# Replacing residues in a minibinder against a TusA family sulfurtransferase

The target is a sulfurtransferase TusA family protein from Asticcacaulis.

Target sequence: MNEPEHFIDARGHRCPVPTLKLRKYLESLSAEAQVTLWADDPMVQIDVPHFCIKNNYILESSYKTDEFWVFVVTCAPRIKPYLMGVTSV

Starting minibinder: SPEDAAKRYYLELAFERLGEMVEELRRGEDLEEMREQFEVSLEIAKHVLGPDPLRRDIDEFLAVVRRPGVSRGELIAATRRMMRAIRRRIKALQ

All structures and binding effects described here come from computation, not from measurement.

## Step 1: L13N/R17V/I44N/V48N

Problem: With the starting design as the baseline, what verdict would you give L13N/R17V/I44N/V48N?

Solution: Unfavourable; predicted binding drops sharply. In the baseline, binder Leu13 rests on target Met43, Arg17 on target Arg14, Ile44 on target Thr19 and Asp47, and Val48 on target Ile46 and His50. The variant cannot be placed reliably and is dropped. Turning hydrophobic side chains into polar asparagines is a plausible cause, though no replacement is isolated.

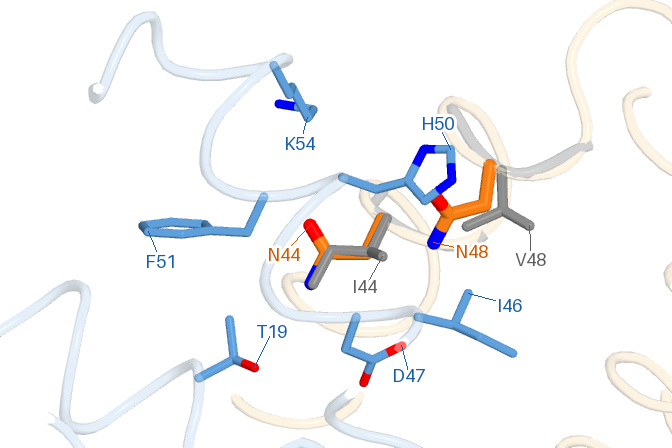
I44N/V48N overlaid on the baseline pose near target Thr19, Ile46, Asp47 and His50, with old side chains gray, new ones orange and target residues blue. Throughout, dashed lines are the polar contacts of just the one model drawn; the discussion ignores those that don't recur across predictions.

## Step 2: I44H

Problem: True or false: I44H would cost the binder some of its binding.

Solution: True, and the predicted loss is large. Binder Ile44, on helix 2, lies against target Thr19 and Asp47, whereas histidine leaves the binding mode uncertain. A flat, polar ring probably fits poorly in a space suited to an aliphatic side chain. Ile44 stays.

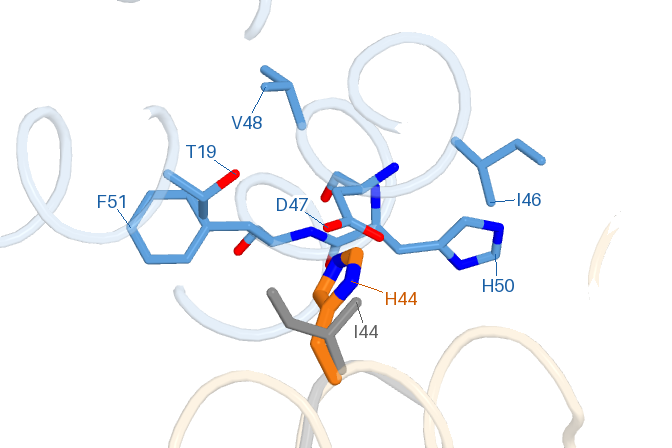
I44H overlaid on the baseline pose near target Thr19, Asp47 and Phe51.

## Step 3: R17K

Problem: Up, down or flat: how does R17K affect binding?

Solution: Down, steeply, in the prediction. Binder Arg17, on helix 1, packs against target Arg14 and hydrogen bonds to the backbone of target Cys15. Lysine keeps the charge but yields no dependable complex, which suggests that arginine's reach and flat guanidinium group matter. Arg17 stays.

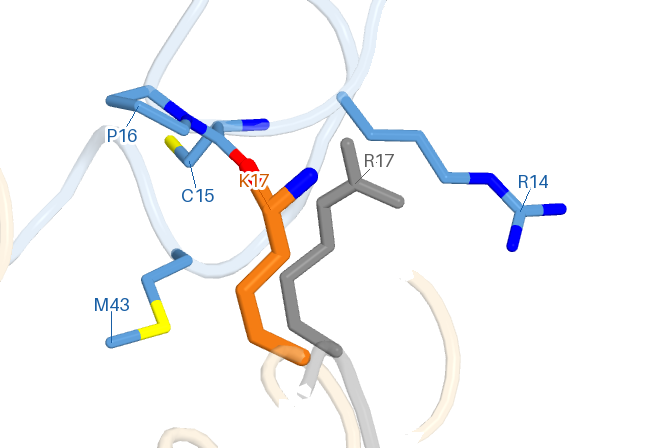
R17K beside target Arg14, Cys15, Pro16 and Met43.

## Step 4: A6R/Q37I/H47S/L54G

Problem: Sort A6R/Q37I/H47S/L54G into a bin: stronger binder, weaker binder or no change.

Solution: Weaker binder, as modelled. Binder Ile37 meets target Pro16 and Val17, as Gln37 does. Ser47 preserves the hydrogen bond and packing with target His50 but loses histidine's reach to target Ile53 and Lys54. Binder positions 6 and 54 make no lasting target contact, although glycine could loosen helix 3. The cost cannot be divided among these replacements, and none is kept.

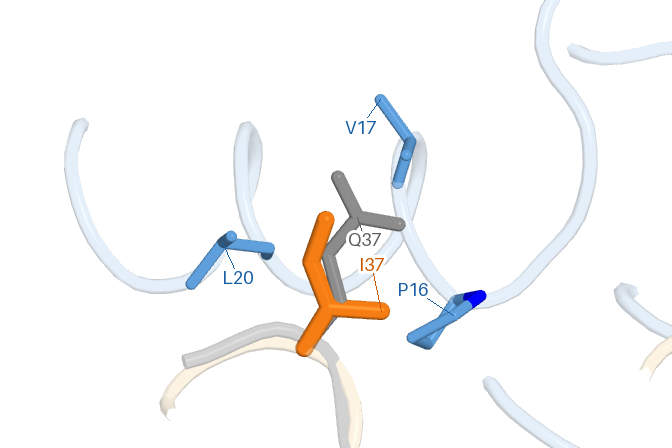
Q37I beside target Pro16, Val17 and Leu20.

## Step 5: L13F

Problem: Does L13F weaken or strengthen binding?

Solution: Neither; predicted binding is about steady. Leucine and phenylalanine at binder position 13 both lean on target Met43. Either hydrophobic group seems to suit the flexible methionine, and the larger ring finds no extra partner. The baseline retains Leu13.

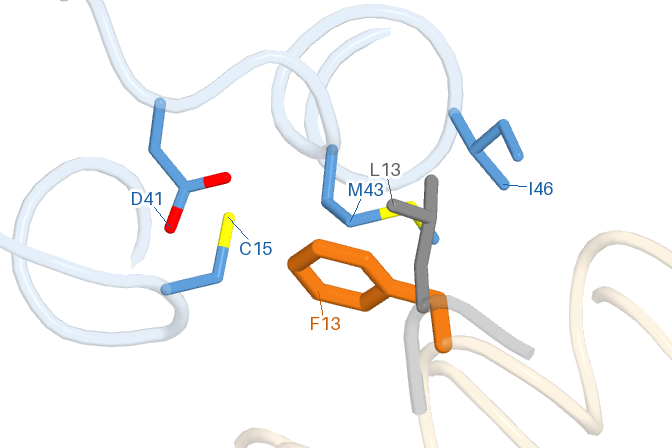
L13F beside target Cys15, Asp41, Met43 and Ile46.

## Step 6: L13Y/R17Y/E43Y/H47W

Problem: Is binding lost with L13Y/R17Y/E43Y/H47W?

Solution: Yes, computed binding declines greatly. Bulky aromatics replace binder residues facing target Met43, Arg14, Lys54 and His50, and no convincing arrangement emerges. Losing Arg17 may contribute, given step 3, but so may crowding elsewhere. The baseline stands.

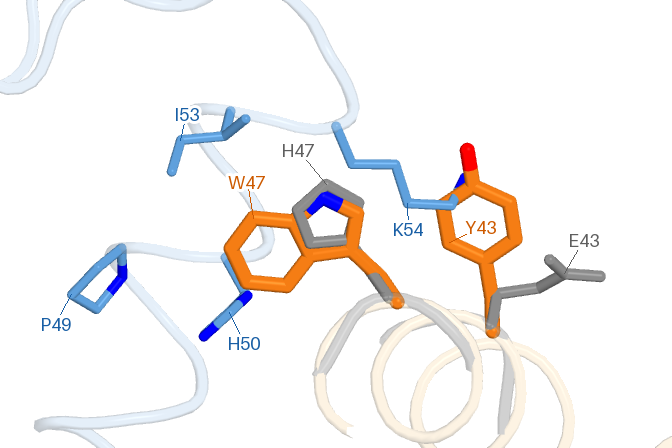
E43Y/H47W overlaid on the baseline pose near target His50, Ile53 and Lys54.

## Step 7: Y10F/E36H/S41Y/V48I

Problem: What is your verdict on Y10F/E36H/S41Y/V48I?

Solution: Unfavourable; expected binding falls a long way. Baseline Glu36 forms salt bridges with target Arg23 and Lys24, and the small Ser41 sits against target Pro16. Histidine lacks the negative charge, and tyrosine may be too large beside the proline. With the variant's placement unresolved, these remain possibilities, and the set is discarded.

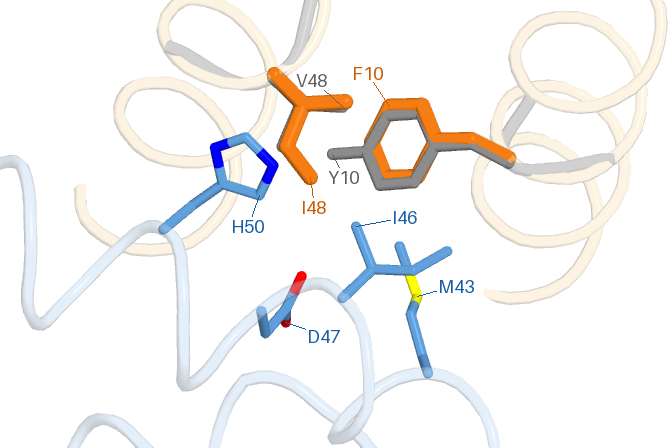
Y10F/V48I overlaid on the baseline pose near target Met43, Ile46, Asp47 and His50.

## Step 8: Y10H/R17I/E20L/V48A

Problem: True or false: Y10H/R17I/E20L/V48A would cost some binding.

Solution: True; much of the predicted binding is lost. Baseline Glu20 forms a salt bridge with target Arg14, while Arg17 bonds to the neighbouring target backbone. Leucine and isoleucine side chains can do neither job, and the other replacements shrink groups that cover target Ile46. Any of these could explain why no trustworthy complex appears. The baseline is unchanged.

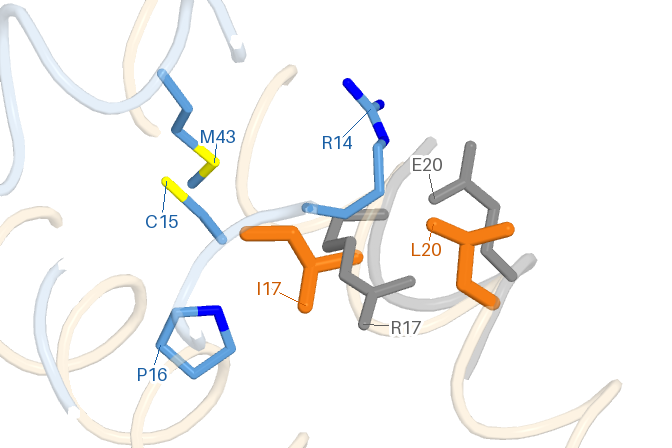
R17I/E20L overlaid on the baseline pose near target Arg14, Cys15 and Pro16.

## Step 9: Y10M/R17T/E36F/E43V

Problem: Does binding go up, go down or stay flat with Y10M/R17T/E36F/E43V?

Solution: Down, by a wide computed margin. The binder gives up Tyr10's ring, Arg17's reach and the glutamates near target Arg23, Lys24 and Lys54, and its position on the target becomes unclear. Poorer charge matching may be part of the reason. Nothing carries forward.

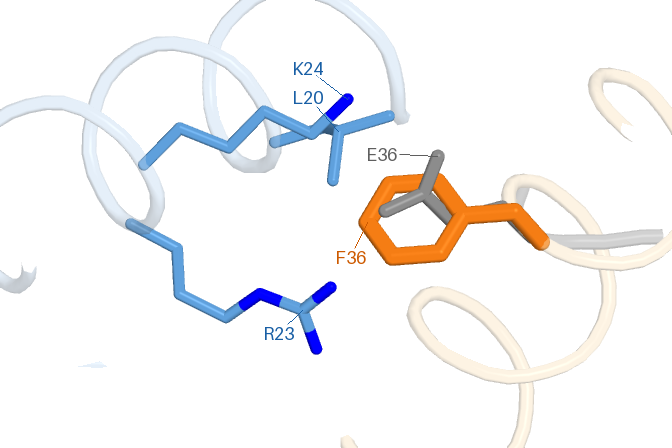
E36F overlaid on the baseline pose near target Leu20, Arg23 and Lys24.

## Step 10: E43R

Problem: Where does E43R belong: stronger binder, weaker binder or no change?

Solution: A much weaker binder is predicted. Binder Glu43 only grazes target Lys54, so direct contacts do not explain why the variant fails to settle on the target. Charge offers a possible reason, since arginine brings a positive group toward target Lys54 and Arg23. Glu43 stays.

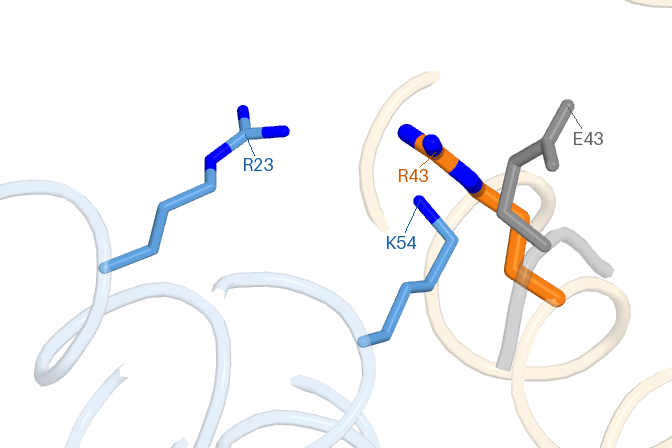
E43R overlaid on the baseline pose near target Arg23 and Lys54.

## Step 11: A14F/R17V/E43N/H47Y

Problem: Does A14F/R17V/E43N/H47Y strengthen or weaken binding?

Solution: It weakens modelled binding severely. Binder Ala14 just brushes target Met43, and the variant's structure is too uncertain to show what phenylalanine does there. The set also removes Arg17 and Glu43, each sensitive in a single replacement, so the new rings cannot be judged separately. The baseline holds.

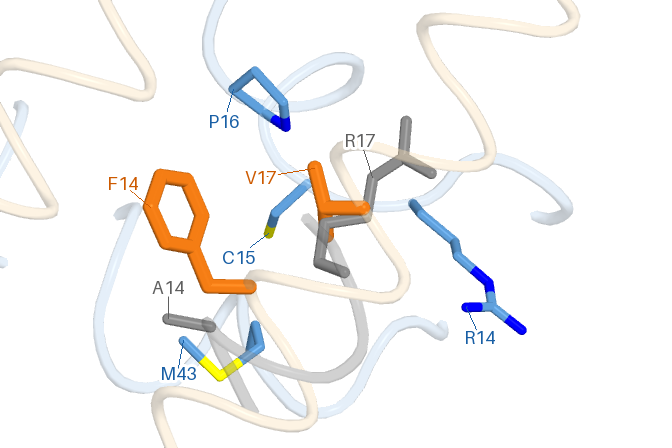
A14F/R17V beside target Arg14, Cys15, Pro16 and Met43.

## Step 12: Y10N

Problem: Is binding lost with Y10N?

Solution: Yes, predicted binding declines heavily. Binder Tyr10 spreads its ring over target Met43 and Ile46, while asparagine gives no well-defined complex. A short polar side chain probably cannot cover this hydrophobic patch. Tyr10 stays.

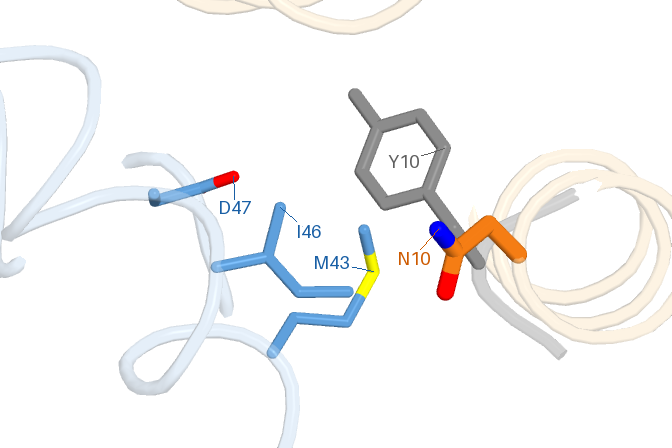
Y10N beside target Met43, Ile46 and Asp47.

## Step 13: H47I

Problem: What verdict would you give H47I?

Solution: Neutral; computed binding is roughly flat. Binder His47 hydrogen bonds to target His50 and packs against it, Ile53 and Lys54. Isoleucine keeps only the packing with His50 and Lys54, so the hydrogen bond appears dispensable, or is offset by nonpolar contact. His47 remains in the baseline.

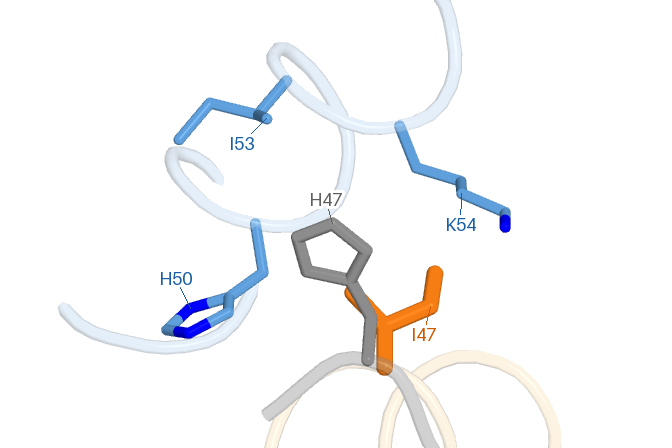
H47I beside target His50, Ile53 and Lys54.

## Step 14: Q37E

Problem: True or false: Q37E would cost the binder some binding.

Solution: True, a great deal in the prediction. Binder Gln37 touches target Pro16 and Val17, but glutamate retains only Pro16. Elsewhere, binder Leu13 picks up target Pro42. These modest shifts hardly explain so large a loss; the likelier cost is placing a charge against a nonpolar surface. Gln37 stays.

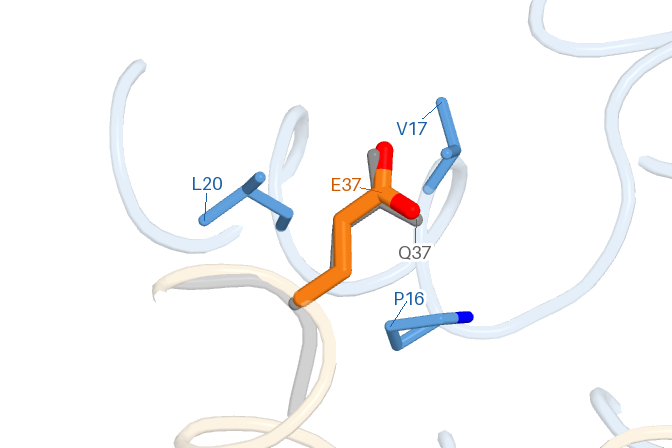
Q37E beside target Pro16, Val17 and Leu20.

## Step 15: Y10F/L13E/E20R/E43P

Problem: Answer with up, down or flat: how does Y10F/L13E/E20R/E43P affect binding?

Solution: Far down, as computed. The variant has no reliable placement, but the baseline suggests several hazards. Binder Glu13 would put a charge on target Met43, Arg20 would face target Arg14 with a like charge in place of a salt bridge, and Pro43 could disrupt helix 2. The set is dropped.

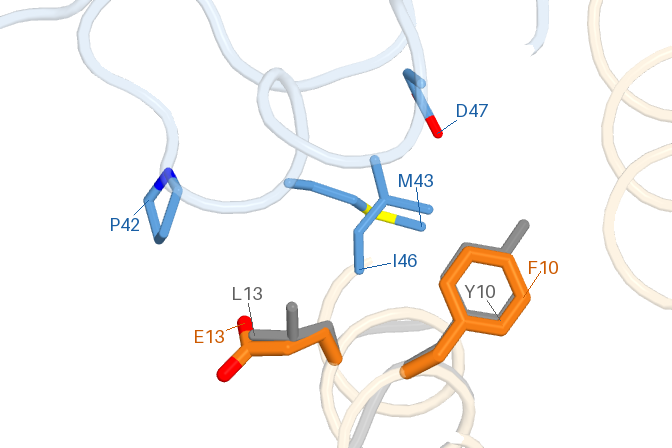
Y10F/L13E overlaid on the baseline pose near target Pro42, Met43, Ile46 and Asp47.

## Step 16: V48Q

Problem: Sort V48Q: stronger binder, weaker binder or no change?

Solution: Weaker binder, by a large predicted margin. Binder Val48 nestles against target Ile46 and His50, and glutamine leaves the interface undefined. Its longer, polar side chain probably suits this spot less than a compact hydrophobic one does. Val48 stays.

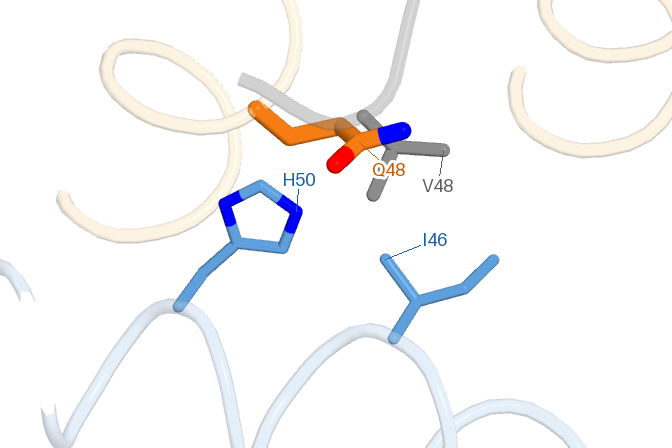
V48Q beside target Ile46 and His50.

## Step 17: A14R

Problem: Does A14R weaken or strengthen binding?

Solution: It strengthens predicted binding. Where alanine scarcely reaches target Met43, the binder's new Arg14 packs along it and forms a salt bridge with target Asp47. A long stem with a positive tip seems well matched to a methionine beside an acid. Binder Tyr10 also gains a hydrogen bond to Asp47, while binder His47 loses its packing on target His50. This variant becomes the baseline.

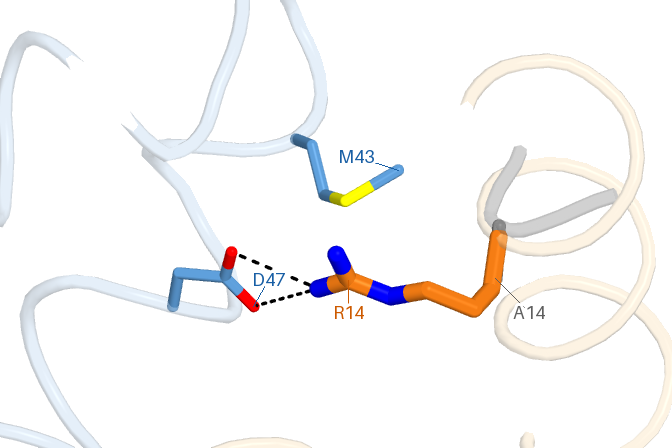
A14R beside target Met43 and Asp47.

## Step 18: E12K/R14K/R26K/V40F

Problem: Is binding lost when E12K/R14K/R26K/V40F is made on the new baseline?

Solution: No, modelled binding is gained. Binder Val40 touches only target Pro16, whereas Phe40 also reaches Thr19, Leu20, Arg23 and Phe51. Binder Lys14 still lies on target Met43 but lacks the salt bridge to Asp47, and binder positions 12 and 26 have no persistent target contact before or after. Binder His47 regains its packing on target His50, and Ile44 loses target Thr19. The ring's broader packing is the likeliest source of the gain, though no variant tests it alone. All four replacements enter the baseline.

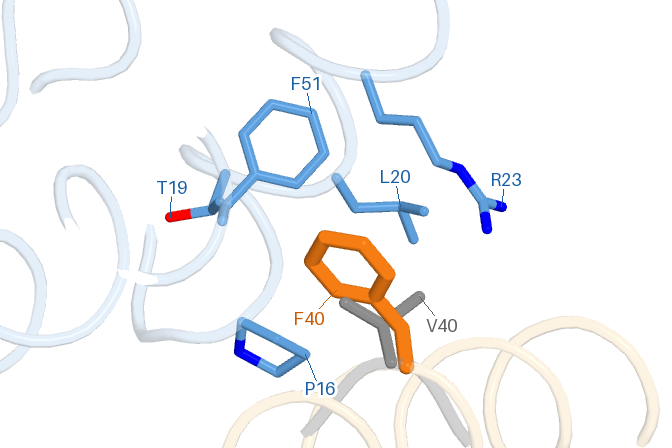
V40F beside target Pro16, Thr19, Leu20, Arg23 and Phe51.

## Step 19: R17Y

Problem: What verdict does R17Y earn against this baseline?

Solution: Unfavourable; predicted binding goes down. Binder Arg17 packs against target Arg14 and Cys15 and hydrogen bonds to the Cys15 backbone. Tyrosine rests on target Cys15 and Pro16, giving up that bond and the contact with Arg14. Those interactions apparently outweigh any repulsion between the neighbouring arginines. Arg17 stays.

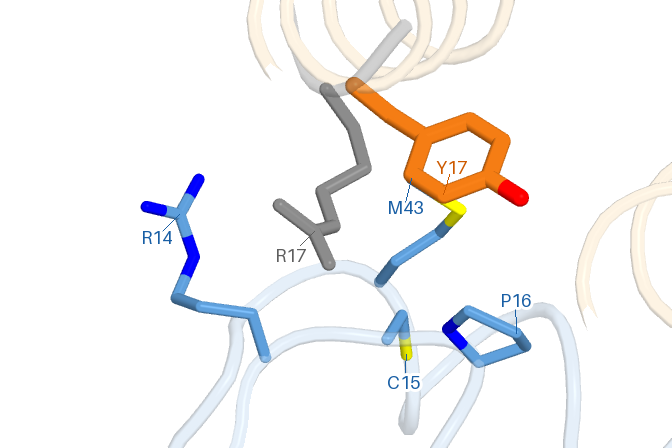
R17Y beside target Arg14, Cys15, Pro16 and Met43.

## The final design: E12K/A14K/R26K/V40F

The best design comes from step 18. It has a confidently modelled interface and is predicted to bind far better than the start.

Final sequence: SPEDAAKRYYLKLKFERLGEMVEELKRGEDLEEMREQFEFSLEIAKHVLGPDPLRRDIDEFLAVVRRPGVSRGELIAATRRMMRAIRRRIKALQ

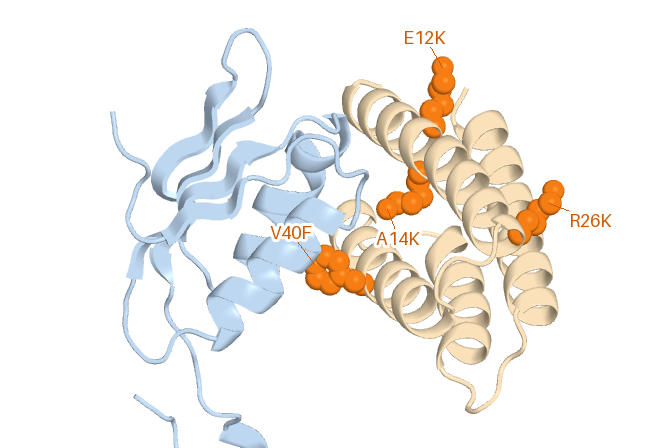
The final complex, with the target pale blue, the binder pale orange and side chains that differ from the start as orange spheres.

## What this target wants from a binder

On binder helix 1, the predictions favour nonpolar cover for target Met43 and Ile46, supplied by Tyr9, Tyr10 and either leucine or phenylalanine at position 13. A long, positive side chain suits position 14: arginine helps alone, while lysine appears only in combination. Arginine is preferred at position 17 over lysine or tyrosine, probably for its fit against target Arg14 and the Cys15 backbone. Nearby, binder Glu20 pairs with that target arginine.

On binder helix 2, they favour Glu36 opposite target Arg23 and Lys24, uncharged Gln37 against target Pro16 and Val17, and aliphatic side chains at positions 44 and 48. Phenylalanine at position 40 probably helps by spanning the surface from target Pro16 to Phe51. Binder position 47 accepts histidine or isoleucine.

The predictions argue against asparagine at binder position 10, a negative charge at 37, a positive charge at 43 and polar side chains at 44 or 48. They also disfavour replacing several established interface residues at once.